The target was a DUF1878 family protein from Bacillaceae, with the sequence: MDSLEKRLATLEYYHTLMLQMIEPNRFPFYHLVMERGLTREEIEELYAICDELTYLHEEQKAQGLVIFTDLLTQFAGQLNEKLEIVETVQALSKQGLYKSLMNDFIALM

The starting nanobody, numbered sequentially rather than by an antibody scheme, was: QLQLVESGGGLVQAGGSMRLSCAASRNIDQFRAGWHRQAPGKQRELVAQIYGTYIKYADSVKGRFTISRDNTKNTVYLQMNSLKVEDTAVYYCAAIDLINFEKYWGQGTQVTVSS

Predicted structure:
């Protein structure tokens, strides 16, 4: 118990050091979620939201829509409270995650 | 501008129930609304949030707390059941405008759960 807690504290310290070594411009979304302390489950929930919205985005584009305000509203309404909406969209886009969807969100911003 | 005013806090015995209300100064249909809490010496944490049919709860309150809203009254509610001493905190109403992403906070209401 005490040994395990000490090992955890050491790993958390190493994690802090590694964040200082990471160039933020290459992996801005990963840097953001680590800085905000999202858990694996919280990150997976965000990916599930983006997956669903990507599916809707592809359907709407196929129907000829070019403005996606309703999808952005759904994203913002469901986004984890630890994350800021504009900052997260920018980080996902810059890292190349959900790029088509995120770029259309940026156009609305 | 949006004003949020909490009410319904106070003292309650463990195992009891309490309902918090958050009255908004105008229509909040296009807002994400929620409740946060801050216990002494701890960081503010999400308790529950609601946007349309999307509802999220903190793990520590699932099955005991229920968030709801009445759009005709511009009011968000938090029904708190099976209260525990660790639920003692200042509870804050929050809303975020999903058009311009501005956040608004209430002043907070104290909830104290005695054993």
């Amino acid at each position: 118990m005490d040994s395990l807690e000490k090992r955890l504290a050491t790993l958390e310290y190493y994690h802090t050091l590694m964040l200082q070594m990471i160039e933020p411009n290459r992996f801005p979304f990963y840097h953001l979620v680590m800085e905000r302390g999202l858990t694996r489950e919280e990150i997976e929930e965000l990916y599930a939201i983006c997956d669903e919205l990507t599916y809707l985005h592809e359907e709407q584009k196929a129907q000829g829509l070019v403005i996606f305000t309703d999808l952005l509203t759904q994203f913002a309404g469901q986004l984890n409270e630890k994350l800021e909406i504009v900052e997260t969209v920018q980080a996902l886009s810059k890292q190349g995650l959900y790029k088509s969807l995120m770029n259309d969100f940026i156009a609305l911003m | 501008q949006l004003q949020l005013v909490e009410s319904g806090g106070g003292l309650v015995q463990a195992g009891g129930s309490m309902r918090l209300s958050c009255a908004a100064s105008r229509n909040i249909d296009q807002f994400r609304a929620g409740w946060h809490r801050q216990a002494p010496g701890k960081q503010r944490e999400l308790v529950a949030q609601i946007y349309g049919t999307y509802i999220k709860y903190a793990d520590s309150v699932k099955g005991r707390f229920t968030i709801s809203r009445d759009n005709t009254k511009n009011t968000v509610y938090l029904q708190m059941n099976s209260l525990k001493v660790e639920d003692t905190a200042v509870y804050y109403c929050a809303a975020i405008d999903l058009i311009n992403f501005e956040k608004y906070w209430g002043q907070g209401t104290q909830v104290t759960v005695s054993s």

Every structure and binding outcome described here was predicted computationally, and none was measured.

Binding was first examined for the I99Y mutant, and the predicted result was parity with the starting design, which remained the baseline. Neither isoleucine nor tyrosine at this CDR3 position kept a lasting contact with the target, so the larger ring apparently had little to contribute.

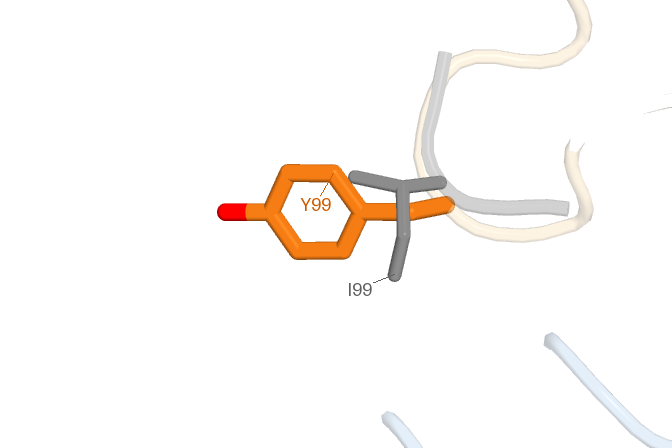
The I99Y site is shown with no target residue near enough to draw; in the close-ups, old side chains are gray, new ones orange and target residues blue. Dashes in these pictures mark polar contacts in a single prediction; the text follows the consensus of the predictions, so the two can differ.

R32N and F101L, when placed in the baseline, shifted predicted binding unfavorably. In CDR1, R32 had hydrogen-bonded to the backbone of target A76 and L79, rested against G77 and formed a salt bridge with E81. In CDR3, F101 had covered a hydrophobic patch formed by target L72, A76, I85, V86 and M109. The mutant could not be placed reliably, and either shortened side chain might have been responsible.

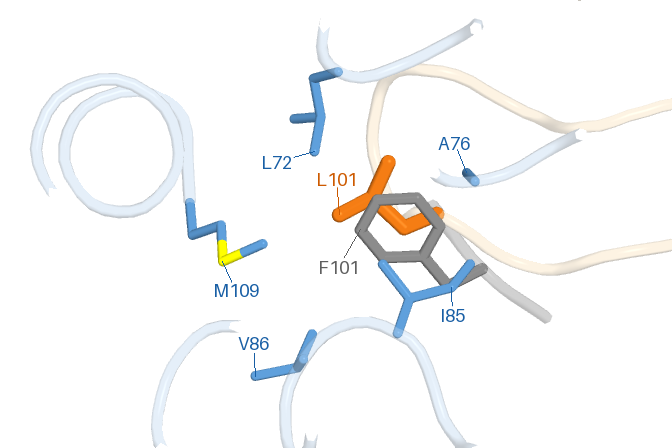
F101L is shown with target L72, A76, I85, V86 and M109.

Once the binder acquired R32Y and K56N, the modelled complex was less stable. Both substitutions removed a positive charge that had faced a target glutamate, E81 for R32 and E45 for K56 in CDR2. Losing these pairings was a plausible cause, although no dependable binding mode emerged and the two effects could not be separated.

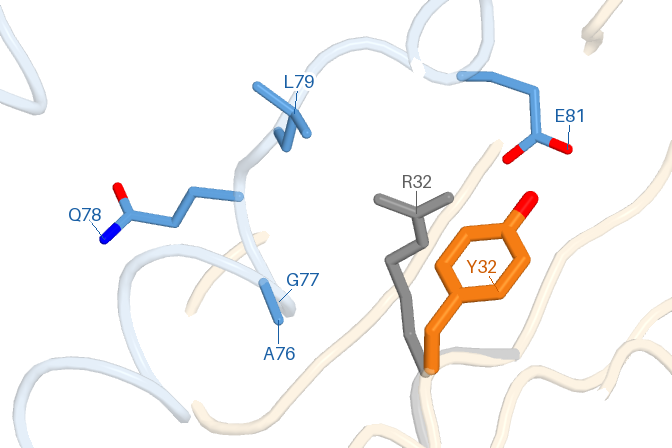
R32Y is overlaid on the baseline pose beside target A76, G77, Q78, L79 and E81.

The Y51I/F101Y mutant was expected to bind more weakly than the baseline. The ring of Y51 in CDR2 had lain against target T73 and G77. Isoleucine offered no such flat face, while tyrosine at binder position 101 would have brought a hydroxyl to a nonpolar patch. Either could have hurt, but the mutant's placement was too uncertain to reveal new contacts.

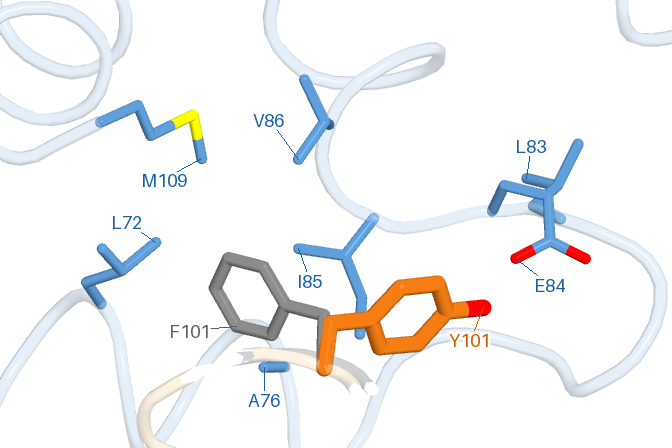
F101Y is overlaid on the baseline pose among target L72, A76, L83, E84, I85, V86 and M109.

By the model's reckoning, the I99Y/K103R mutant was a far stronger binder, and it became the baseline. Y99 still had no steady partner. In CDR3, K103 had formed salt bridges with target E81 and E84, whereas R103 paired with E81 alone. Elsewhere, binder Q49 gained hydrogen bonds to the backbone of target L79 and E81, and binder Y51 traded its contact with T73 for a hydrogen bond to Q74. Since I99Y alone had been neutral, the arginine was the likelier cause, perhaps because its longer, broader side chain let the neighboring interface settle differently.

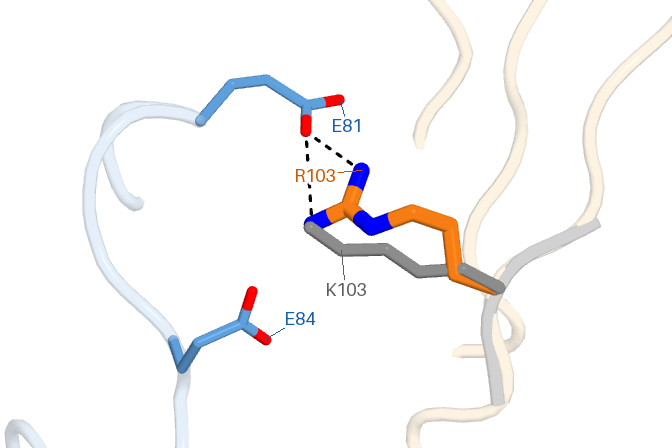
K103R is shown with target E81 and E84.

For Y51H, the computed result was a large loss relative to this new baseline. Tyrosine had hydrogen-bonded to target Q74 and lain against Q74 and G77, but histidine retained only the G77 contact. Binder Q49 also lost its hydrogen bonds to the target backbone, and R32 its packing against target E81. The smaller, more polar ring seemed to cover this helical surface poorly.

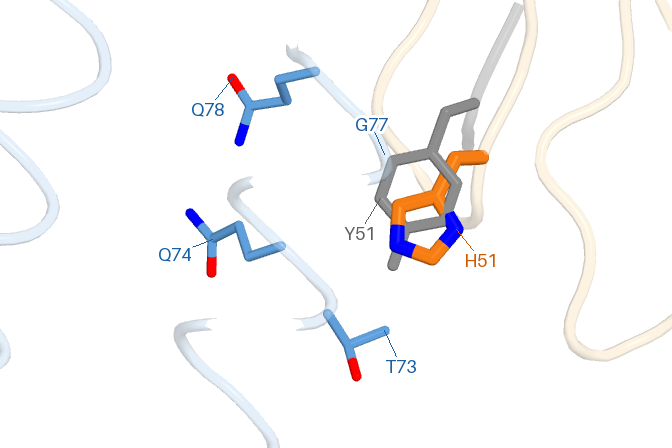
Y51H is shown with target T73, Q74, G77 and Q78.

Introducing F101L with the reversion R103K moved predicted binding sharply downward. The binder shifted on the target, and L101 lay against target K82, L83 and E84, away from the hydrophobic patch that phenylalanine had occupied. K103 kept the salt bridge to target E81. Leucine may have been too small to anchor CDR3, but the simultaneous loss of the arginine prevented a firm attribution.

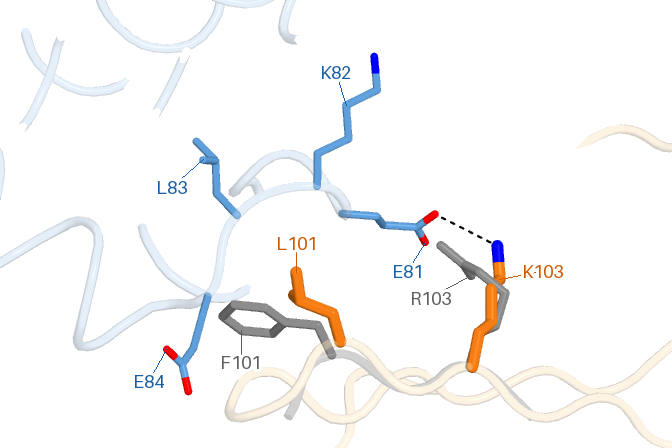
F101L and R103K are shown with target E81, K82, L83 and E84, the previous binder being overlaid on the new pose.

With R32V and F101K, the complex was predicted to be much less stable, and no credible arrangement was found. Valine could not reproduce the arginine's bonds to the target backbone or its pairing with E81. Lysine, in the old pose, would have put a charge among nonpolar target residues, where shedding water is costly.

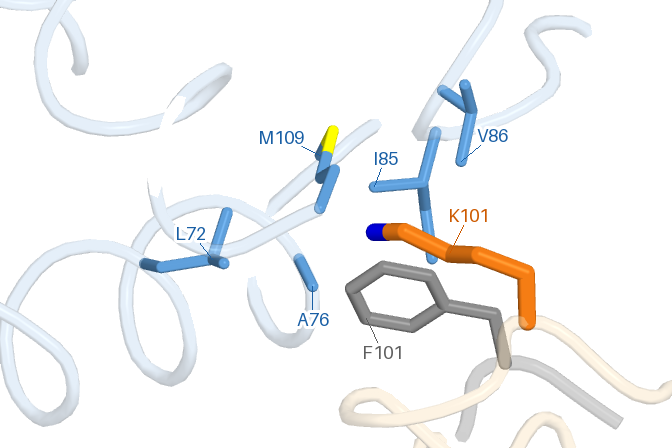
F101K is overlaid on the baseline pose among target L72, A76, I85, V86 and M109.

The I96L mutant was expected to show stronger binding than the baseline and was carried forward. Isoleucine at this CDR3 position had only grazed target I85, whereas leucine settled against it. As the two are isomers, the gain probably reflected shape, with the branch lying farther from the backbone. Binder R32 and R103 also gained hydrogen bonds to the backbone of target G77 and L83, respectively, although some packing against E81 and the bond from binder Q49 to target L79 were lost.

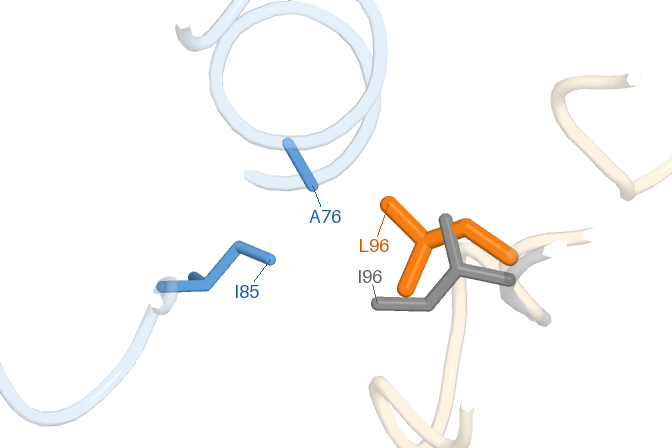
I96L is shown with target A76 and I85.

The model judged the R32N mutant a far weaker binder than the baseline. Arginine had been hydrogen-bonding to the backbone of target G77 and L79 while pairing with E81, and without it the binder had no well-defined position. This single substitution isolated the importance of R32 and suggested that a short, neutral amide could not replace its reach and charge.

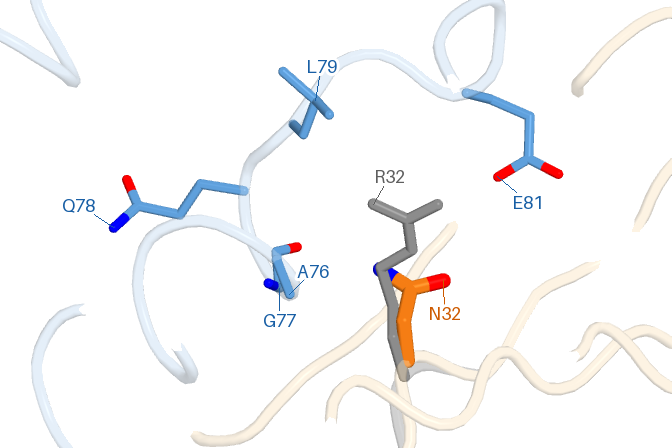
R32N is overlaid on the baseline pose beside target A76, G77, Q78, L79 and E81.

When Y54N and L98H were examined together, the outcome was a large predicted loss. Y54 in CDR2 had leaned on target Q78, and L98 in CDR3 on T73, A76 and G77. More polar replacements presumably suited these packing roles less well, though the mutant gave no trustworthy geometry and neither could be blamed individually.

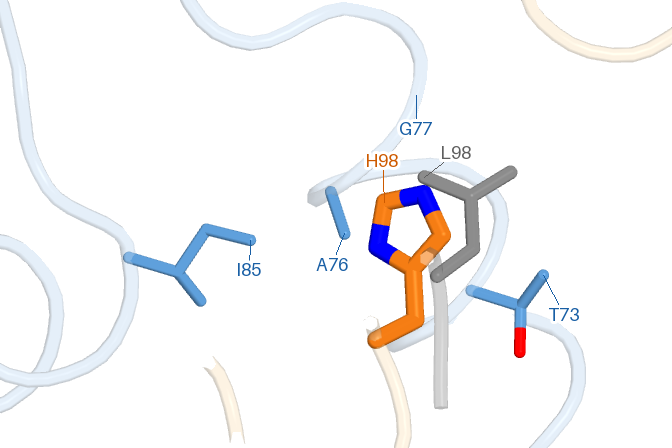
L98H is shown with target T73, A76, G77 and I85.

Y51F and L98V, placed in the baseline, shifted modelled binding favorably, and both were retained. By this stage Y51 lay against target Q74, G77 and Q78 without a hydrogen bond, so its hydroxyl was probably dispensable. F51 kept the contacts with Q74 and G77, while V98 kept target T73 and A76 but gave up G77. Binder Y99 now rested on target T69 and T73. Trimming the two side chains may have let that ring approach the helix, but their separate contributions were unresolved.

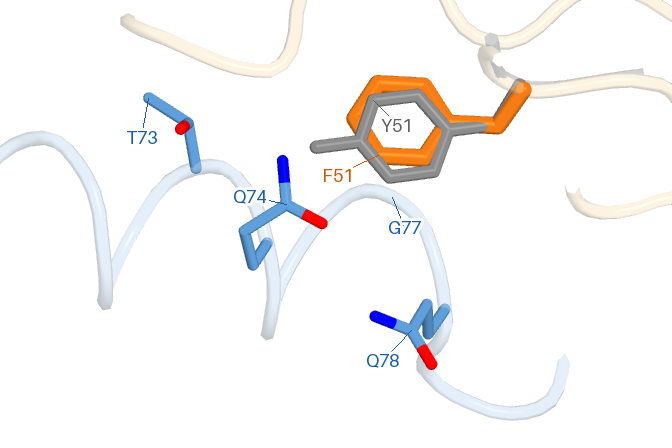
Y51F is shown with target T73, Q74, G77 and Q78.

After the binder acquired R32P and Y54S, the computed complex was far less stable and its arrangement uncertain. Proline could not donate the hydrogen bonds that R32 had made to target A76 and L79, and might also have distorted CDR1. Serine lacked the ring that had covered target Q78.

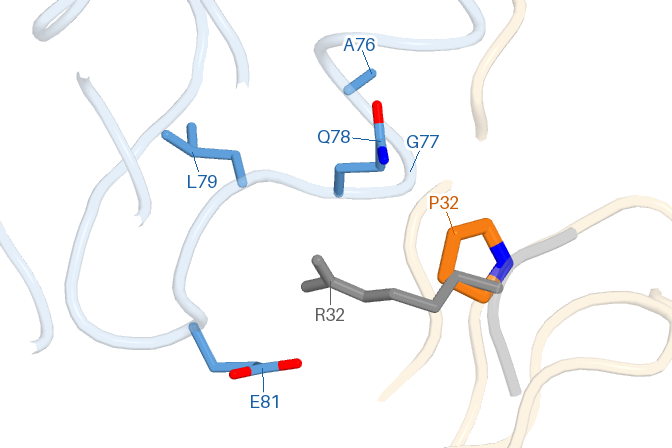
R32P is shown with target A76, G77, Q78, L79 and E81.

The F101M mutant was expected to bind far more weakly than the baseline. Phenylalanine had still spanned target L72, A76, I85, V86 and M109, whereas methionine yielded no convincing complex. Because nothing else changed, hydrophobicity alone appeared insufficient here, and the patch probably required the breadth and rigidity of the phenyl ring.

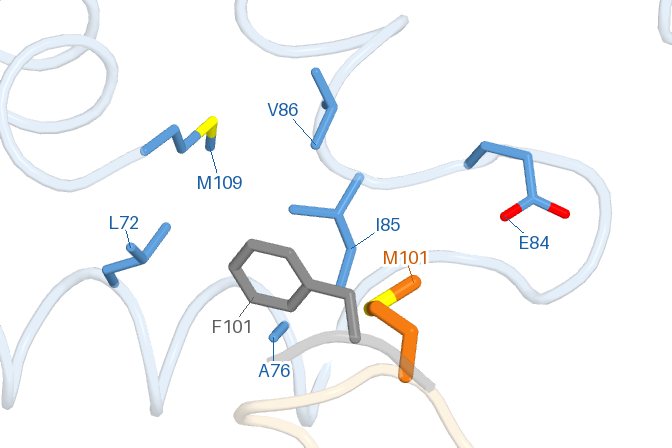
F101M is shown with target L72, A76, E84, I85, V86 and M109.

In the model's estimation, F51H with V98N made a much weaker binder. F51 had contacted target Q74 and G77, and V98 target T73 and A76. New contacts could not be assigned with confidence, but polar groups plausibly fitted this helical face poorly, in line with the earlier histidine at position 51.

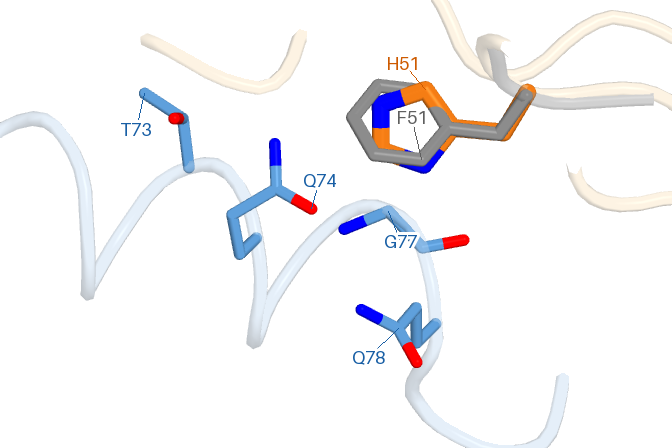
F51H is overlaid on the baseline pose beside target T73, Q74, G77 and Q78.

Examination of R32T gave a large loss in predicted binding, with no reliable placement on the target. Threonine could form hydrogen bonds, but was probably too short to reach the backbone of target A76 and L79 as arginine had.

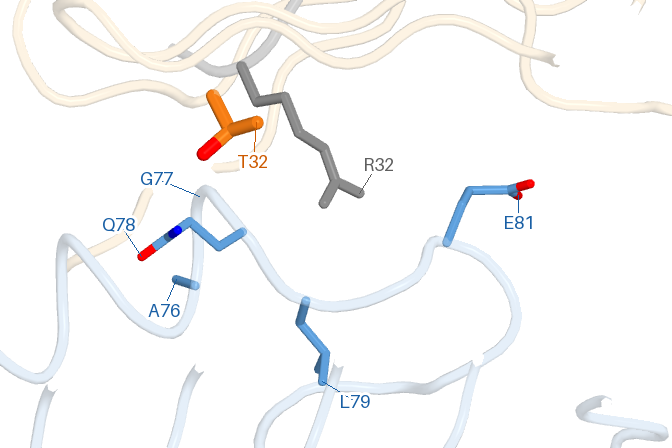
R32T is shown with target A76, G77, Q78, L79 and E81.

The best design overall carried Y51F, I96L, L98V, I99Y and K103R. It had a confidently modelled interface and was predicted to bind far better than the starting nanobody. Its sequence was: QLQLVESGGGLVQAGGSMRLSCAASRNIDQFRAGWHRQAPGKQRELVAQIFGTYIKYADSVKGRFTISRDNTKNTVYLQMNSLKVEDTAVYYCAALDVYNFERYWGQGTQVTVSS

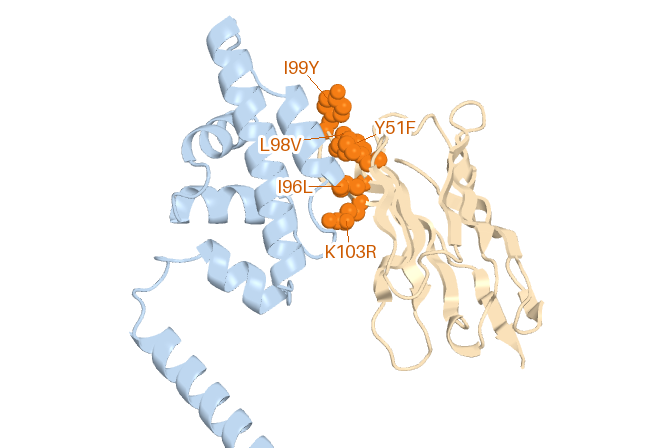
The final complex is shown with the target in pale blue, the binder in pale orange and the side chains that differ from the start as orange spheres.

Taken together, the predictions favored a binder anchored by R32 and F101, the arginine reaching the target backbone at A76 and L79 and the phenylalanine covering the hydrophobic patch around L72, I85 and M109. Along the target helix from T69 to Q78, they favored phenylalanine or tyrosine at binder position 51 and an aliphatic residue at 98, with Y54 and Y99 supplying further packing. Leucine was preferred to isoleucine at 96, against target I85. Positive charges complemented the target's glutamates: K56 paired with E45, and arginine, apparently preferable to lysine at 103, finally engaged E84 and the backbone of L83. The predictions disfavored every tested replacement of R32 or F101, as well as histidine at 51. Polar residues at 98, small ones at 54 and loss of the charge at 56 also appeared best avoided, although these were tested only alongside other substitutions.